Designing an antibody Fv against a gammaproteobacterial NTP-binding protein

The target is an NTP-binding protein from Gammaproteobacteria, possibly a single domain of it.

Target sequence: MTKRPERAPRTIALRGDLTAREVPGRYAESLAWRRANALPVAVDLAGVGRTDSSVLALLLEWQAWAHASGTAIEFHNPPAALKTFASLSAASPLLGWPEDTPASQG

Starting Fv: VH: QVQLVESGGGSVQPGRSLRLSCEASGFTFSDYYMHWVRQPPGKGLEWVSSISTDGGTTAYADSVKGRFTISRDNARNSLYLQMNSLRLEDTAFYYCAKEDESGDFFDYYLGYWGQGTLVTVSS VL: QSVLTQPPSASGTPGQRVTISCSGSSSNIGRSDVYWYQQLPGTAPKLLIYRDDERASGVPDRFSGSRSGTSASLAISGLRSEDEADYYCAAWDFRSGSRLVFGTGTKVTVL

Folding the sequences together gives this model.
């Protein structure tokens, strides 16, 4: 054996807009992690710009991969919009985010 | 070949301002985060600030927050650090650094550094 | 602000192995890969090690890195006079946003 599988970094940082336009590409890139069984321990979202609810499917899929391997991924510094999408979809506990107080209409 | 050239250093009294510049060449400047790192003479490295590709996201060390402002001009391939209310402890070499990434995995490090410009704050 | 702790100095004779420790916390080394920079006298730092243990291009294999828990280590085997320099570890700290932190630095002296 002369080739070693690439190891994922311990924390990755997602940057730029992360909407339905970008999510399929990020998912495709992440398949290398799954094939190598080399998931990050954390994802930093501080650099994410515009975002929409499609991101939840990506992050939840990654968390499902981690749970299947007996680990969990921490998701750090989510944009406020993404925390709101997670709360409305009841996904906050799976992403490790505090559940928001229900917003009033006003 | 990547080159980063800092300028604008000098000697100033406490409370004054300086603006540092960094001219970049040899890469597509607008594709990369940029950083300022400082080093007091004879001492260690201290990260100062970073700026995203379009300038929309910035970060600062607690020691400079509120006094220093990082900015960039992608049309001129230039990075800037506006330093206000300078203090004795801001005396340092200031390095401009280009962020790089390793492979396909979204991890980042400072791959290229300038040679630094000296800022001296003294009475 | 967070800082990674390194011994201030380390020394060896030519051919010896020198190790440099780097101690951090769960908010940085515990979650971040560790990077090592070499600063030769009078020059800017340059990258030696990324992703805990990967050598940057052109770095000899006598430089190696490792990480365990919240600590990291750089080893220089076969010490040479040209290795006399300051060495800094670095990591991302995620306690409040994403911030780069450096170690306190280690001066390596070749006796």
């Amino acid at each position: 054996m002369t080739k070693r599988p690439e190891r994922a970094p311990r924390t990755i940082a997602l940057r730029g807009d992360l909407t339905a336009r970008e999510v399929p590409g990020r998912y495709a890139e992440s398949l290398a992690w799954r094939r190598a069984n080399a998931l990050p321990v954390a994802v930093d979202l501080a650099g994410v710009g515009r975002t929409d609810s499609s991101v939840l499917a990506l992050l939840l899929e990654w968390q499902a991969w981690a749970h299947a391997s007996g680990t969990a991924i921490e998701f750090h510094n989510p944009p406020a919009a993404l925390k709101t999408f997670a709360s409305l979809s009841a996904a906050s506990p799976l992403l490790g985010w505090p559940e928001d107080t229900p917003a009033s209409q006003g | 070949q990547v080159q980063l050239v800092e300028s604008g250093g000098g000697s100033v009294q406490p409370g004054r301002s300086l603006r540092l510049s960094c001219e970049a060449s040899g890469f597509t400047f607008s594709d990369y985060y940029m950083h300022w790192v400082r080093q007091p003479p004879g001492k260690g490295l201290e990260w100062v600030s970073s700026i995203s590709t379009d300038g929309g996201t910035t970060a600062y060390a607690d020691s400079v927050k509120g006094r220093f402002t990082i900015s960039r001009d992608n049309a001129r391939n230039s990075l800037y650090l506006q330093m206000n209310s300078l203090r004795l402890e801001d005396t340092a070499f200031y390095y401009c650094a280009k962020e790089d990434e390793s492979g396909d995995f979204f991890d980042y490090y400072l791959g290229y550094w300038g040679q630094g410009t000296l800022v001296t704050v003294s009475s | 602000q967070s800082v990674l702790t390194q011994p201030p100095s380390a020394s060896g004779t030519p051919g010896q192995r020198v190790t440099i420790s780097c101690s951090g916390s769960s908010s940085n080394i515990g979650r971040s890969d560790v990077y090592w920079y070499q600063q030769l006298p009078g020059t800017a730092p340059k990258l030696l090690i990324y992703r805990d243990d990967e050598r940057a291009s052109g770095v000899p294999d006598r430089f190696s890195g490792s990480r365990s828990g919240t600590s990291a280590s750089l080893a220089i085997s076969g010490l040479r006079s040209e290795d006399e320099a300051d060495y800094y570890c670095a990591a991302w700290d995620f306690r409040s946003g994403s911030r780069l932190v450096f170690g306190t630095g280690t001066k390596v002296t070749v006796l």

The site runs from an arginine-rich N-terminal loop along the Thr11–Leu14 strand to Arg15. It is flanked by a helix bearing Arg26, Glu29 and Trp33, and by strands and loops around Asp44 and Glu74. Binder residues are marked VH or VL and numbered sequentially along each chain; unmarked residues are the target's. All structures and binding outcomes here are computed, and none has been measured. Each design is built on, and compared with, the baseline, meaning the best design so far.

1. VH T57R comes out ahead in the prediction and becomes the baseline. The threonine in CDR-H2 makes no lasting contact, whereas arginine hydrogen-bonds to the backbone of Ala46 and Val48 and rests against Gly47. A long side chain with several donors probably suits this loop's exposed carbonyls.

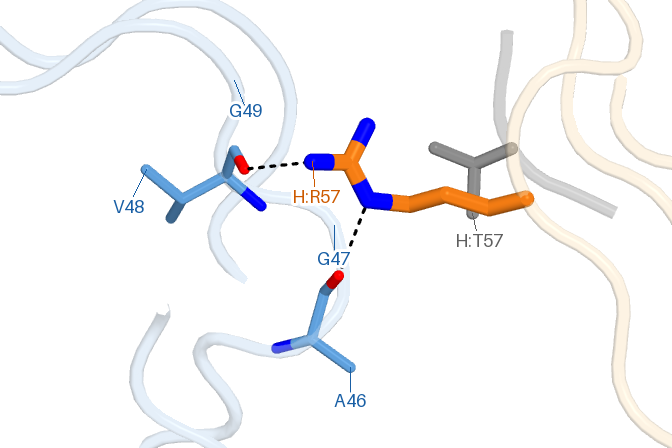
VH T57R beside Ala46 through Gly49, with the old side chain gray, the new one orange and target residues blue. Each close-up shows one of several predicted models, with close polar atoms joined by dashes; the discussion ignores those that don't recur across predictions.

2. VH Y33Q with VL S32Q moves ahead in the prediction, and both are kept. VH Gln33 lies against Arg15 as the tyrosine did, but adds a hydrogen bond. VL Gln32 packs against Thr11, which the serine only grazed. Either could account for the gain, which comes despite two lost hydrogen bonds between CDR-L1 and Arg10.

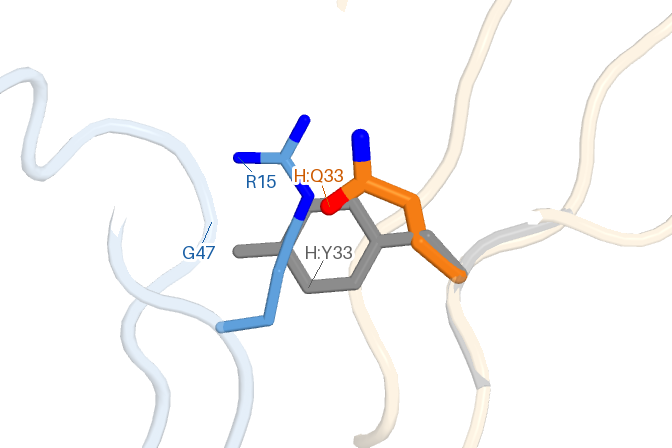
VH Y33Q near Arg15 and Gly47, with the old binder laid onto the new pose.

3. With VH F106Y, the prediction puts the design ahead, making it the baseline. The pose shifts, but this CDR-H3 ring still sits against Ile12, Leu14 and Trp33 and keeps its main-chain hydrogen bond to Ala13. The tyrosine adds hydrogen bonds to Arg26 and Glu29, suggesting that its hydroxyl suits the charged rim of a hydrophobic patch.

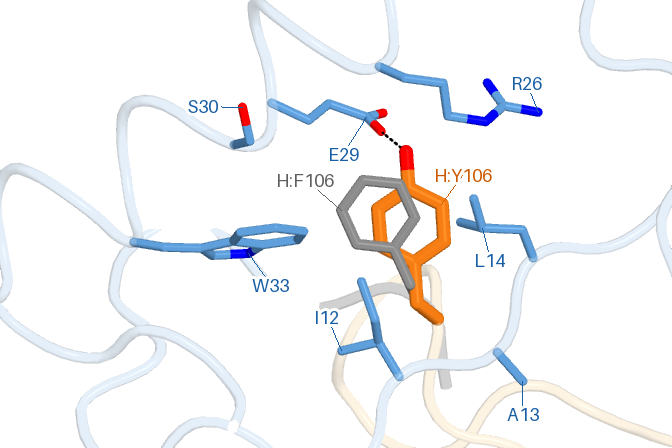
VH F106Y among Ile12, Ala13, Leu14, Arg26, Glu29, Ser30 and Trp33.

4. VH F105G with VL I29M, R31D and D33E comes out ahead in the prediction, and all four carry forward. VL Glu33 forms salt bridges with Arg7 and Arg10, which the aspartate lacks in the preceding baseline. VL Asp31 gives up the arginine's bridge to Glu74, but hydrogen-bonds to Arg10 through its backbone and lies against Val41. VH Gly105 and VL Met29 make little or no contact. A more acidic CDR-L1 plausibly suits this basic loop, though no replacement is isolated.

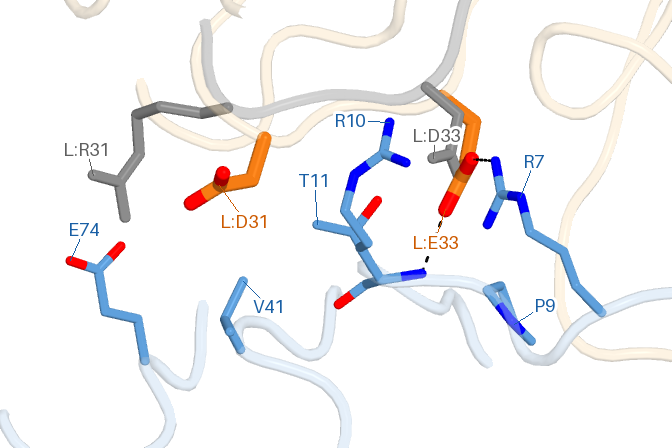
VL D33E and R31D with Arg7, Pro9, Arg10, Thr11, Val41 and Glu74.

5. VH R57S and G103R with VL W92Y and S98Y fall far behind in the prediction and are dropped. Of the arginine's backbone hydrogen bonds to Leu45, Ala46, Val48 and Asn77, VH Ser57 retains only Ala46. VH Arg103 reaches Glu6 but brings positive charge near Lys3. VL Tyr98 exchanges Asp44 for Arg15, while VL Tyr92, like the tryptophan, only brushes Arg15. Several of these could be costly.

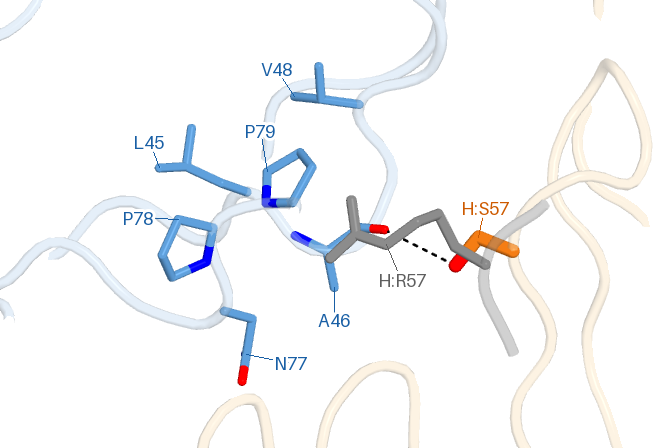
VH R57S beside Leu45, Ala46, Val48, Asn77, Pro78 and Pro79.

6. VL S98Y alone also ends far behind in the prediction, so serine stays. The tyrosine in CDR-L3 gains a hydrogen bond to Arg15 and packing against Arg15 and Ala46, but loses the serine's hydrogen bond to Asp44. Nearby, VL Phe94 comes away from Ile12 and Ala42. The ring may be too bulky here, whatever contacts it adds.

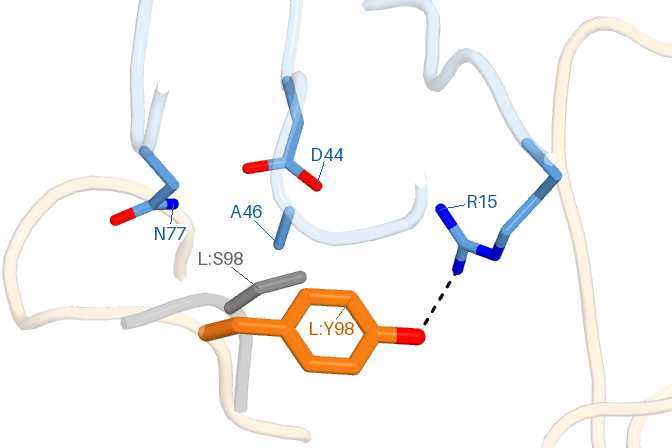
VL S98Y with Arg15, Asp44, Ala46 and Asn77.

7. For VH E99R with G103S, the prediction is far behind the baseline, which stands. No reliable pose emerges. VH Glu99 normally forms a salt bridge with Arg15, so arginine would set like charges together. That seems likelier to matter than replacing VH Gly103, which only skims Glu6.

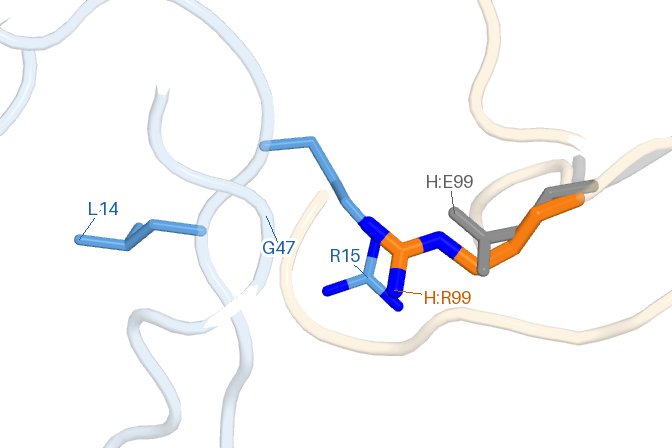
VH E99R laid onto the earlier design's pose, near Leu14, Arg15 and Gly47.

8. VH Y106L and Y108R with VL R51V and R55D come out far behind in the prediction and are discarded. The binder cannot be placed with confidence. It has lost the ring against Trp33, the ring against Ala13 and Arg15, and VL Arg51's salt bridge to Glu6; VL Arg55 has no persistent contact to lose. The damage cannot be apportioned.

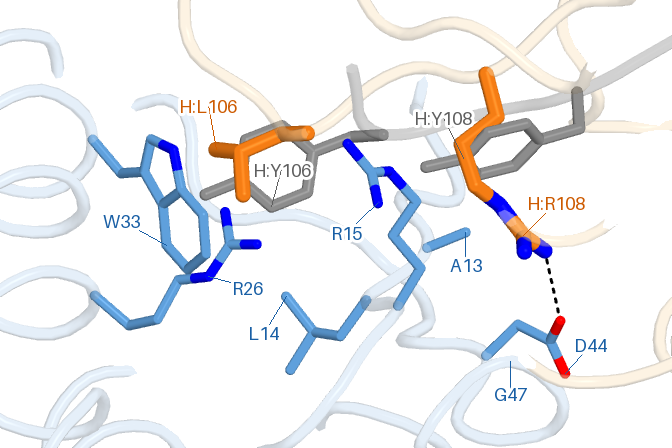
VH Y106L and Y108R with Ala13, Leu14, Arg15, Arg26, Trp33, Asp44 and Gly47.

9. VH Y108W comes out about level in the prediction and is not adopted. Tryptophan covers Ala13 and Arg15 as tyrosine does, and adds a hydrogen bond to the Ala13 backbone without evident benefit. Either ring appears to serve.

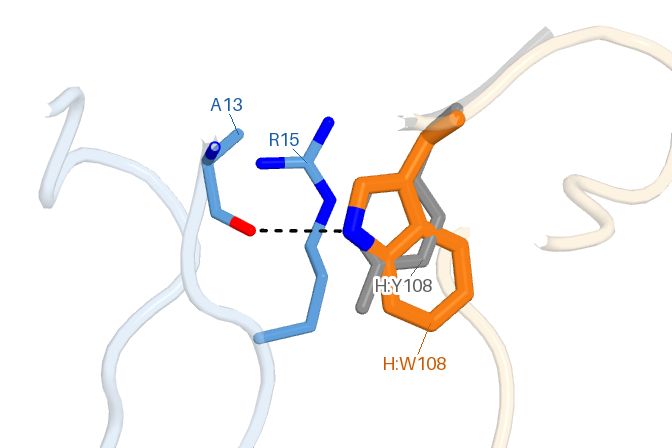
VH Y108W against Ala13 and Arg15.

10. VL R95E puts the design far behind in the prediction, with no dependable pose, and arginine is retained. In the baseline this CDR-L3 residue forms a salt bridge with Glu74. Reversing its charge presumably turns attraction into repulsion.

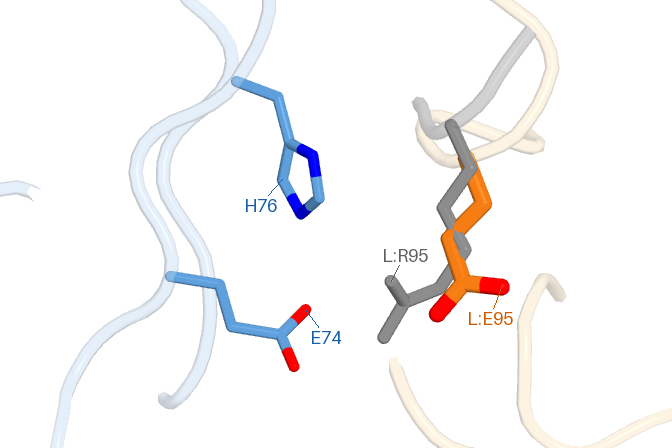
VL R95E laid onto the earlier design's pose, near Glu74 and His76.

11. VH D104Q leaves the prediction essentially unchanged, so the baseline holds. The aspartate sits close to Glu6, a like charge, while glutamine makes no sustained contact. Relieving that apparent repulsion brings no clear gain, perhaps because the position is peripheral.

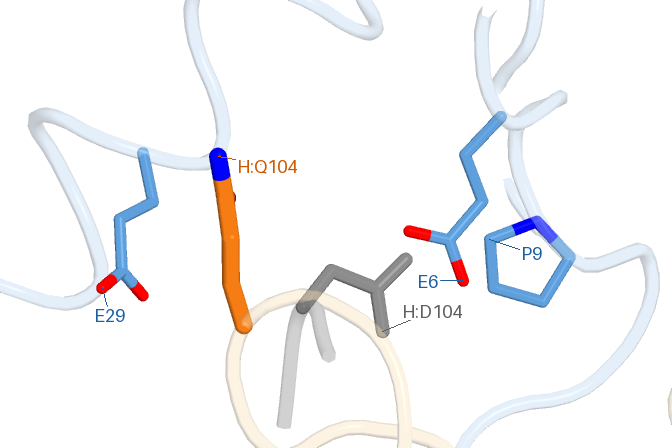
VH D104Q with Glu6, Pro9 and Glu29.

12. VH Y108D with VL Y50G, E54K and G97A lands far behind in the prediction, and none is kept. There is no trustworthy pose to inspect. The replacements remove the ring over Ala13 and Arg15, VL Tyr50's hydrogen bonds to Lys3 and Glu6, and VL Glu54's salt bridge to Arg4. Any of these could matter; VL Gly97 makes only glancing contact.

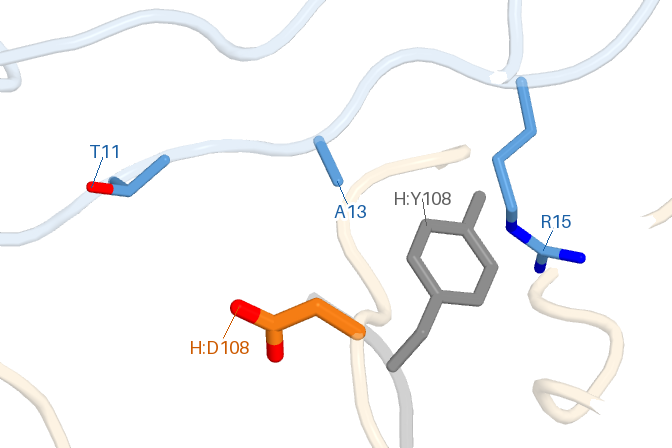
VH Y108D with Thr11, Ala13 and Arg15.

13. The prediction places VH R57D with VL F94L far behind, and both are set aside. The pose shifts, and VH Asp57, a poor partner for carbonyls, loses the arginine's hydrogen bonds. VL Leu94 still contacts Asp44, His76 and Asn77, but lacks the phenylalanine's packing against Thr11, Ile12 and Ala42. Both losses may contribute.

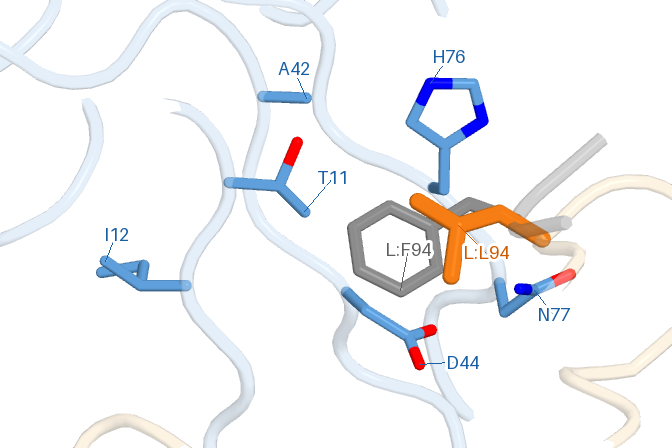
VL F94L among Thr11, Ile12, Ala42, Asp44, His76 and Asn77.

14. VH E99N comes out far behind in the prediction, without a convincing pose, so glutamate remains. Asparagine removes the salt bridge to Arg15 without introducing repulsion. Together with design 7, this suggests that the glutamate's charge, and perhaps its reach, is needed.

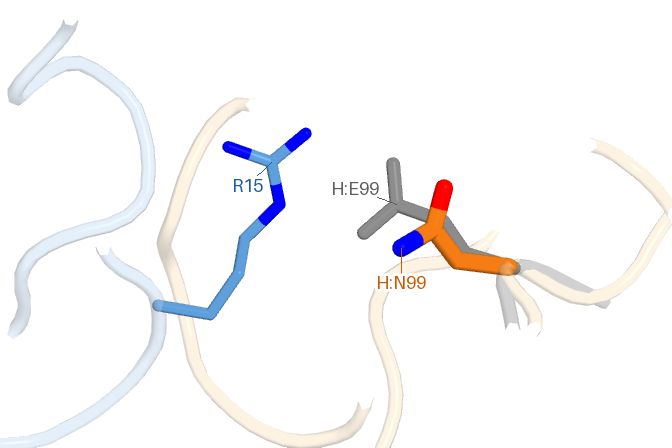
VH E99N laid onto the earlier design's pose, beside Arg15.

15. VH T53S, D104G and G105D with VL Q32D finish far behind in the prediction and are not carried forward. VL Asp32 loses the glutamine's hydrogen bonds to Arg10 and Thr11. VH Asp105 gains a backbone hydrogen bond to Arg10, but neighbouring VH Tyr106 loses its bond to Arg26 and its packing against Glu29. VH Ser53 and Gly104 contribute little contact. No single cause can be picked out.

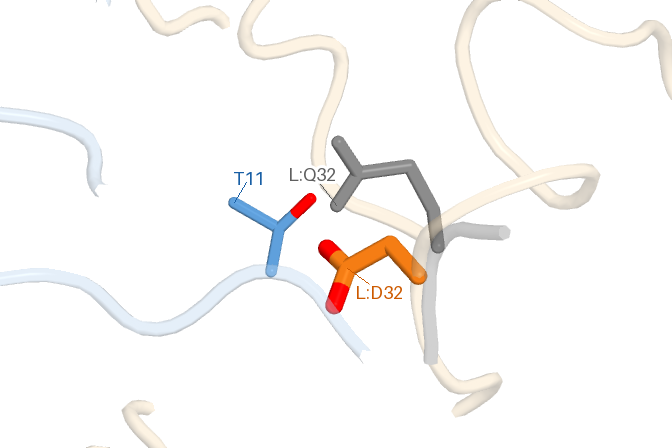
VL Q32D beside Thr11.

16. With VH R57I, the design comes out far behind in the prediction, and the baseline is unchanged. Isoleucine merely brushes Ala46 through Gly49, and its side chain cannot donate hydrogen bonds. As with threonine, serine and aspartate, it seems to lack arginine's combination of reach and donors.

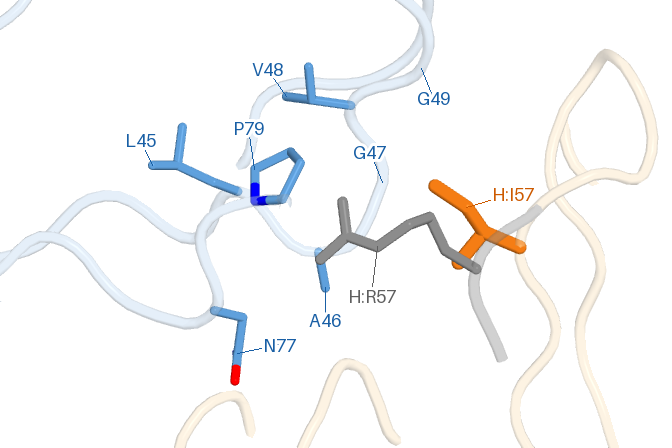
VH R57I with Leu45 through Gly49, Asn77 and Pro79.

The best design overall is design 4, which carries VH Y33Q, T57R, F105G and F106Y and VL I29M, R31D, S32Q and D33E. It comes out far ahead of the starting Fv in the prediction, with a confidently modelled interface.

Final Fv: VH: QVQLVESGGGSVQPGRSLRLSCEASGFTFSDYQMHWVRQPPGKGLEWVSSISTDGGRTAYADSVKGRFTISRDNARNSLYLQMNSLRLEDTAFYYCAKEDESGDGYDYYLGYWGQGTLVTVSS VL: QSVLTQPPSASGTPGQRVTISCSGSSSNMGDQEVYWYQQLPGTAPKLLIYRDDERASGVPDRFSGSRSGTSASLAISGLRSEDEADYYCAAWDFRSGSRLVFGTGTKVTVL

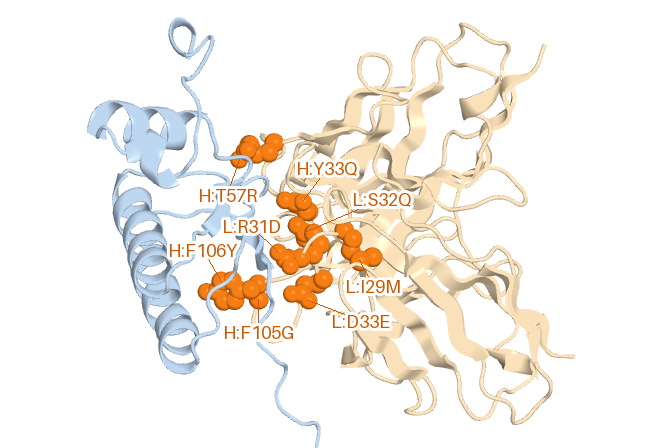
The final complex, with the target pale blue, the binder pale orange and side chains that differ from the start as orange spheres.

The predictions favor arginine at VH 57 for the backbone around Ala46, and tyrosine at VH 106 for the Trp33 patch and its charged rim. Around Arg15 they favor glutamate at VH 99 and an aromatic ring at VH 108. In CDR-L3 they favor a small polar serine at VL 98 for Asp44 and arginine at VL 95 for Glu74. Glutamines at VH 33 and VL 32, phenylalanine at VL 94 and an acidic CDR-L1 facing Arg7 and Arg10 have support only from combined replacements. The changes to avoid are breaking the salt bridges to Arg15 or Glu74, shortening VH 57 and placing a bulky ring at VL 98.